A protein surface rich in methionines and branched hydrocarbon side chains, with charged groups among them, sets a binder two tasks: to cover the nonpolar atoms closely and to accommodate the polar ones. The surface here belongs to a MarR family transcriptional regulator from Alphaproteobacteria, and the binder is a helical miniprotein of 81 residues. All structures and binding outcomes come from computation, and none has been measured.

Target sequence: MMNTVTSLMAESPEHLSPIGAGVLVAAHFGVSSDSRSFASKLGVAHALVLRECVTLAEEHQLISLENREERSQRLFYSLTAQGHDLLAKVH

Starting binder: NPVSPEIRAEFRRVLRVVKRAIKAYRKREGLSDAEYRNAVRGWGRLIIELMREKGDAPDLTPEQVAQLEAEIEAELAADDQ

Predicted complex (target, then binder):
Amino acid sequence: MMNTVTSLMAESPEHLSPIGAGVLVAAHFGVSSDSRSFASKLGVAHALVLRECVTLAEEHQLISLENREERSQRLFYSLTAQGHDLLAKVH
Amino acid sequence: NPVSPEIRAEFRRVLRVVKRAIKAYRKREGLSDAEYRNAVRGWGRLIIELMREKGDAPDLTPEQVAQLEAEIEAELAADDQ
């Protein structure tokens, strides 16, 4: 469990940011799968989480962006096959 | 009931790795001190939730969770001075 966290931050081939790593871990373990819930849980700005989610989807292809609420900007996402594979390798 | 030394040591280890990564991220992205501190606190709480939900410490009581949360604040206090 905790080696998953440290491996993503230190030895990930993607060199993920700590916010991006948090998004992946929270989605993988069922803690949160949307930007607002994750931002609230971490106590960080929603805009920062949105930026990191776009990076994960567009630059790393580790999440898939599903839909976005127009007013709140709440972004729903899920792990891609690549995202699942990455998390599975570190257990 | 104090948290076991083994669980506390593991929490501190993981928290320090995470804090180092957030500190580098802060420098790279220009996070304010408040944003930095909130990110460390948020990640510390996520570590606690993962430890409880996924097996390393499934029996943590609310009092033991509070002890780990105090470790987060101690880490932040030591970091800045």

The binder's first two helices form the interface. Each variant is built on and compared with the template, the best design up to that point.

The variant R45Q, I47T, L50F is predicted to diminish binding sharply. In the template, the binder's Leu50 lies against the target's Met1, Met2, Val25 and Phe29, Arg45 hydrogen-bonds to the backbone of target Lys41, and Ile47 grazes Met2. The variant has no reliable bound structure, so crowding by the phenyl ring is only a conjecture.

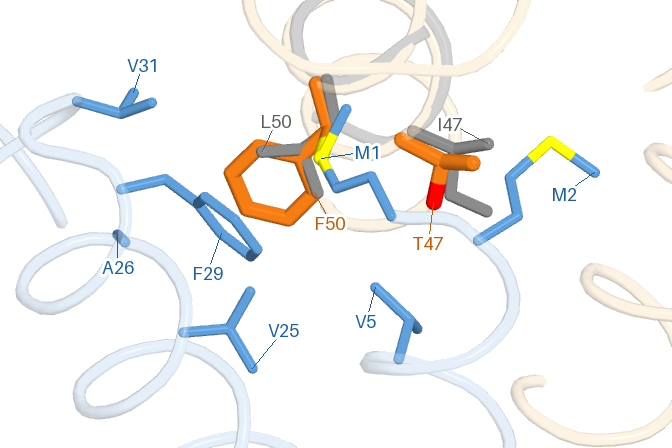
L50F and I47T near target Met2, Val25 and Phe29, with old side chains gray, new ones orange and target residues blue. These views use one predicted model apiece and draw its polar contacts as dashes; only those that persist from model to model count as bonds in the text.

With Y25F, R45I and E49N, predicted affinity falls steeply. The binder's Tyr25 spans target Ser17, Pro18, Ile19 and Leu48 and hydrogen-bonds to Glu52; phenylalanine, lacking the hydroxyl, retains only Ser17 and Pro18. Ile45 and Asn49 also give up the hydrogen bond and salt bridge to target Lys41. The simultaneous loss of these polar links may explain the decline.

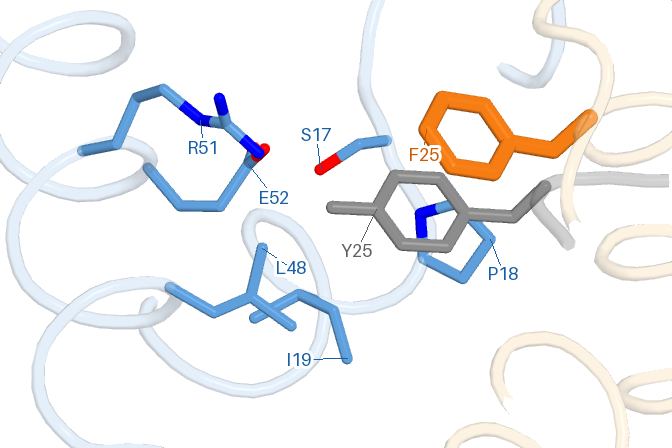
Y25F beside target Ser17, Pro18 and Glu52.

The combination R13L, E29Q, L50V is inferior by the score. The binder loses Arg13's hydrogen bond to target Asn3 and Glu29's salt bridge to Arg51. Valine, a carbon shorter than leucine, still reaches target Met1 and Phe29 but not Met2 or Val25, and new contacts from binder Leu46 and Ile47 apparently fail to compensate.

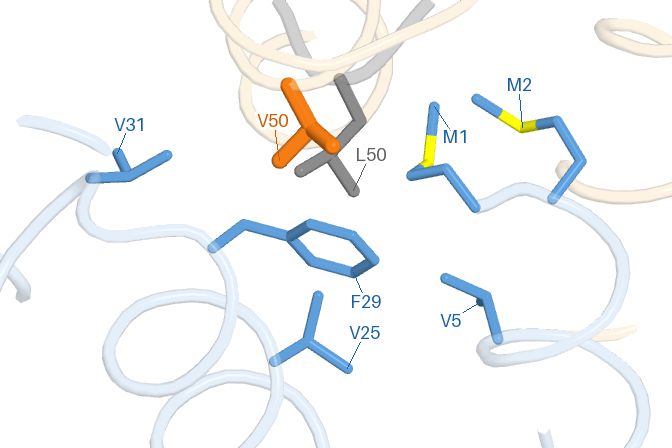
L50V among target Met1, Met2, Val25 and Phe29.

V18I, A21Q and K54R leave predicted affinity essentially unchanged. On the binder's first helix, Ile18 adds target Val5 to its Met9 contact, and Gln21 keeps alanine's partners. On the second, Arg54 holds target Phe29 but releases Met1, while Leu50 slips from Met2 and Val25. Gains and losses may cancel.

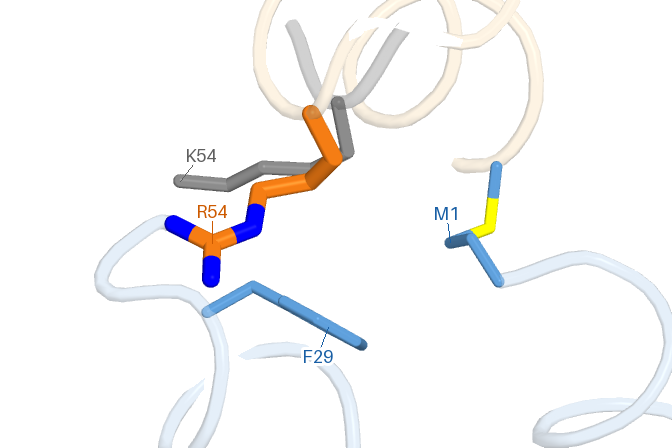
K54R next to target Met1 and Phe29.

R13S with L46Y is predicted to diminish binding. In place of leucine's contact with target Val31, Tyr46 meets Ala26, Phe38, Lys41 and Leu42 and hydrogen-bonds to the backbone of Gly22 and Ala26. Against this, Ser13 loses the bond to Asn3, and binder Glu49 leaves Val31. The added contacts do not explain the result, though a large polar ring may be costly to bury here.

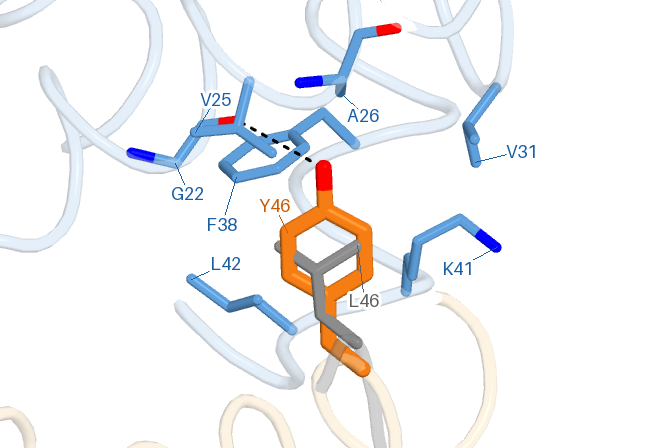
L46Y amid target Gly22, Ala26, Phe38 and Leu42.

The variant V18F, Y25E, I47A is far inferior by the score. It puts a bulky ring where binder Val18 meets target Met9, shortens residue 47, and replaces Tyr25 with a carboxylate that could repel target Glu52. No dependable complex emerges against which to check these possibilities.

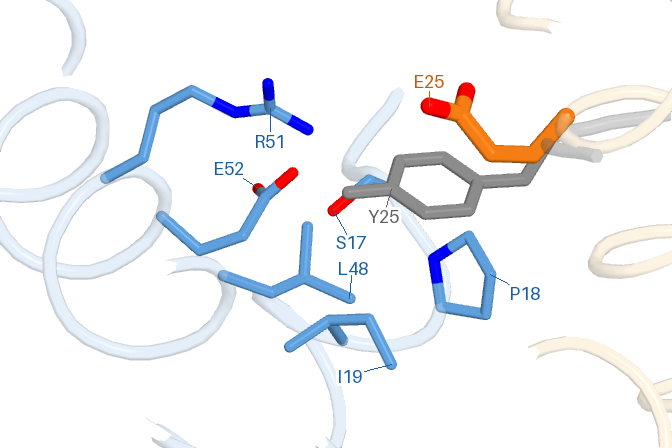
Y25E laid onto the template's pose, near target Pro18, Arg51 and Glu52.

For R45V and K54S, predicted binding holds about level. Val45 has no stable contact with the target, whereas Ser54 preserves lysine's contacts with Met1 and Phe29. Arg45's backbone hydrogen bond and both positive charges thus appear dispensable in this setting.

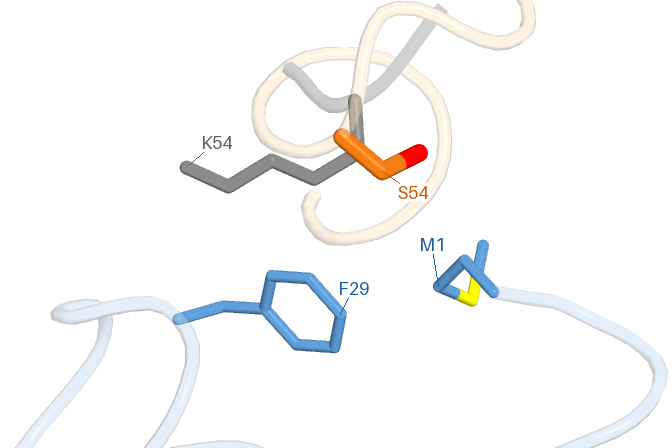
K54S beside target Met1 and Phe29.

A21S, A39F and A77E together are predicted to boost binding, and this variant becomes the template. Ala39, on the binder's second helix, only skims target Leu42 and Val44; phenylalanine engages both and extends to Pro18 and Ile19. Filling this nonpolar patch is the likeliest source of the gain, since Ser21 loses Pro18 and Glu77, on the third helix, has no steady target partner. Binder Tyr25 also parts from Leu48 and Glu52, so its hydrogen bond is evidently not essential.

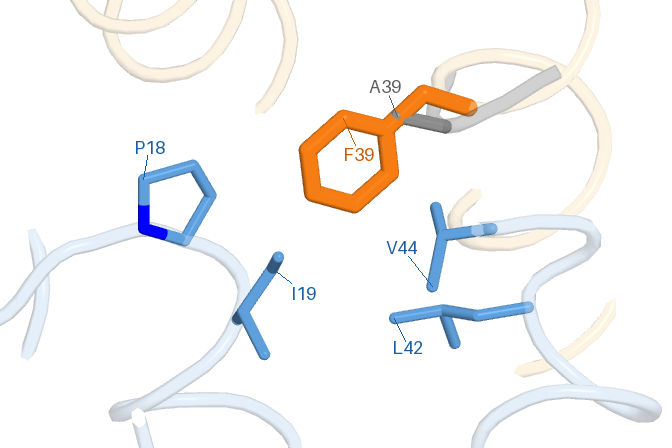
A39F among target Pro18, Ile19, Leu42 and Val44.

Predicted affinity falls a long way with V18L, I22L and Y25H. The two leucines keep their respective contacts with target Met9 and Pro18, but the smaller, more polar His25 retains Pro18 without Ser17 or Ile19. Binder Phe39 loses Pro18 and Glu29 loses its salt bridge. Despite new backbone hydrogen bonds elsewhere, this end of the interface seems less well fitted.

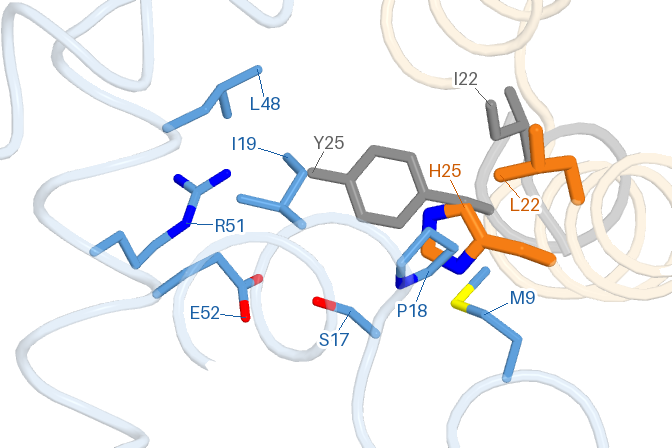
Y25H and I22L around target Ser17, Pro18 and Ile19.

E10N, V17A and L50H are predicted to diminish binding greatly. Asn10 still touches target Met2, but Ala17 falls short of Thr6, which binder Val14 also releases. His50 keeps Met1 and Phe29 while losing Met2 and Val25, consistent with a polar ring suiting this hydrophobic cluster poorly.

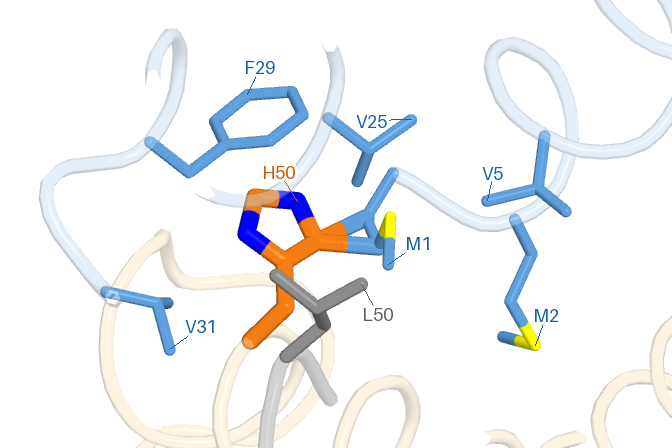
L50H near target Met1, Met2, Val25 and Phe29.

The pair K54A, A78K is superior by the score and is carried forward. Alanine's methyl group maintains the contacts with target Met1 and Phe29, and the binder's loop residue Asp56 now meets Met1. Lys78 has no steady contact with the target. Trimming residue 54 may let the loop approach, although serine there brought no gain in its variant, and the two mutations are not tested apart.

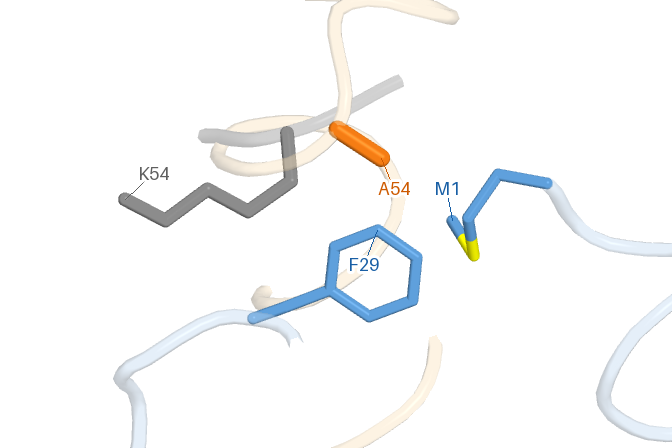
K54A against target Met1 and Phe29.

With R13I, S21A and L46V, predicted affinity rises, and all three enter the template. Leu46, which by now rests against target Leu42, gives way to a valine touching Phe38 and Lys41. Nearby, binder Glu49, Leu50 and Met51 gain contacts with Lys41, Val31 and Met1, respectively, suggesting that the helix seats more snugly. The restored Ala21 keeps Met9. Ile13 forfeits the hydrogen bond to Asn3, so that loss alone is unlikely to explain the earlier declines.

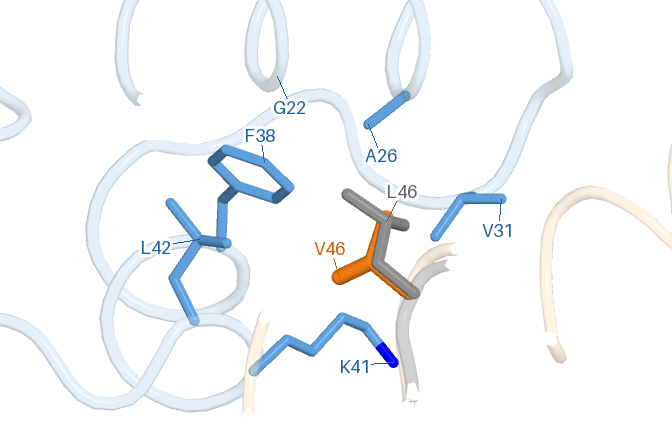
L46V beside target Phe38, Lys41 and Leu42.

R28Q and D56E make little difference to predicted binding, and the template stands. Gln28 gives up a marginal contact with target Pro18, while the longer Glu56 adds a hydrogen bond to the backbone of Met1. Such a bond at a chain end may do little more than replace one to water.

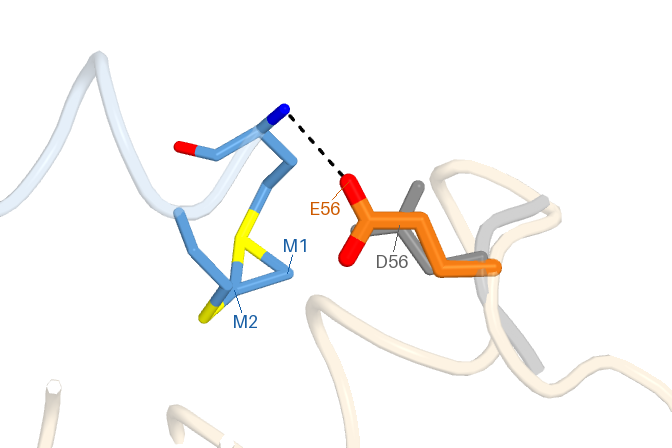
D56E near target Met1 and Met2.

E10A with F39Y is markedly inferior by the score. Ala10 remains against target Met2. Tyr39 hydrogen-bonds to the backbone of Ile19 but loses Leu42, perhaps because accommodating the hydroxyl shifts the ring. Yet both variants that remove binder Glu10 fare badly, so the hydroxyl cannot be assigned the blame alone.

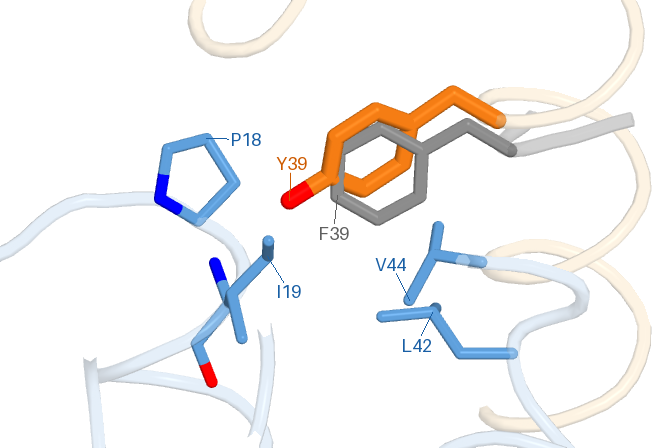
F39Y among target Pro18, Ile19, Leu42 and Val44.

For G42S, L50E and A54V, predicted affinity falls drastically, and no credible bound arrangement is found. Glutamate would bring a charge to the site Leu50 occupies among target Met1, Val25, Phe29 and Val31, a probable penalty. Ser42 also adds bulk near target Lys41 and Leu42, as does Val54 near Met1.

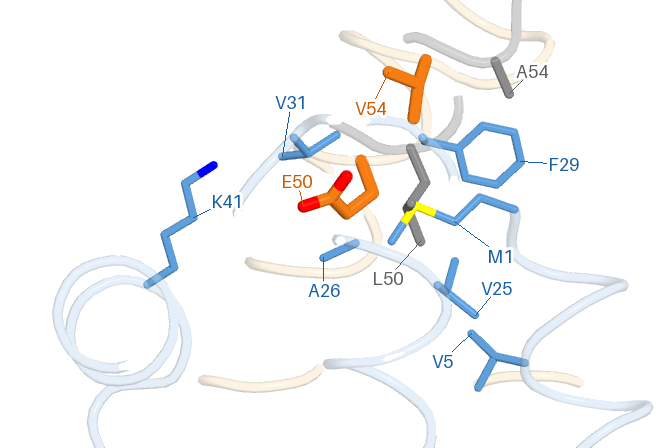
L50E and A54V beside target Met1, Val25, Phe29 and Val31.

A21G and L50I are predicted to diminish binding. Glycine removes the methyl group touching target Met9 and tends to destabilize helices. Isoleucine, branched nearer the backbone than leucine, keeps Met1, Val25 and Phe29 but misses Val31, as now does binder Glu53. Either mutation could account for the decline.

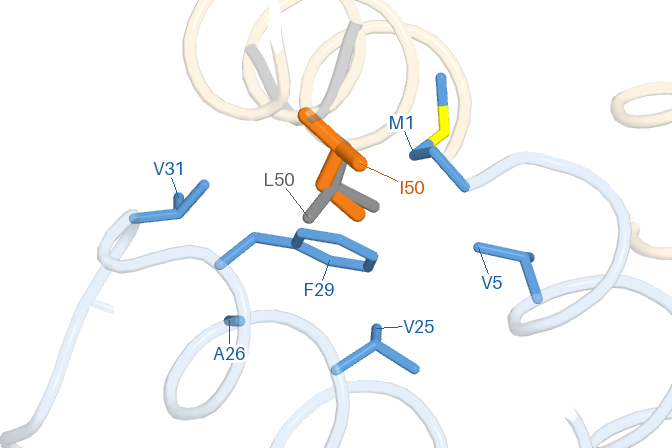
L50I among target Met1, Val25, Phe29 and Val31.

The best design is therefore the template established by R13I, S21A and L46V. It differs from the start by R13I, A39F, L46V, K54A, A77E and A78K, has a confidently modelled interface, and is far superior by the score.

Final binder: NPVSPEIRAEFRIVLRVVKRAIKAYRKREGLSDAEYRNFVRGWGRVIIELMREAGDAPDLTPEQVAQLEAEIEAELEKDDQ

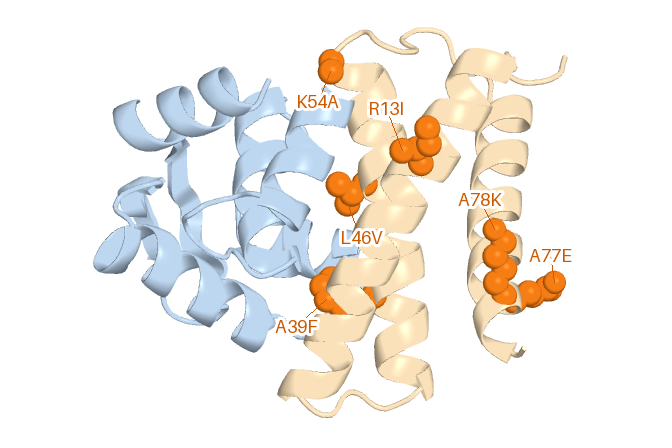
The final complex, with the target pale blue, the binder pale orange and side chains that differ from the start as orange spheres.

The predictions favor closely fitted nonpolar side chains, with the caution that every mutation was tested in company. On the binder's second helix, they favor phenylalanine at 39 for target Pro18, Ile19, Leu42 and Val44; a compact valine at 46 for Phe38 and Lys41; leucine at 50 for Met1, Val25, Phe29 and Val31; and alanine at 54. Trp43, never varied, spans target Val5, Met9, Gly22 and Leu42 and hydrogen-bonds to the Pro18 backbone, while Glu49 pairs with Lys41. On the first helix, the binder's Val14, Val17, Val18 and Ala21 cover the stretch from target Met2 to Met9, and Ile22 and Tyr25 cover Pro18.

The predictions argue against replacing binder Leu50, even with a close relative, and for keeping Glu10, Tyr25 and Ile47, since every variant altering them fares worse. Tyrosine at 39 or 46 and glycine at 21 are also suspect. Added hydrogen bonds bring no dependable predicted benefit here, and are best not sought at the expense of hydrophobic fit.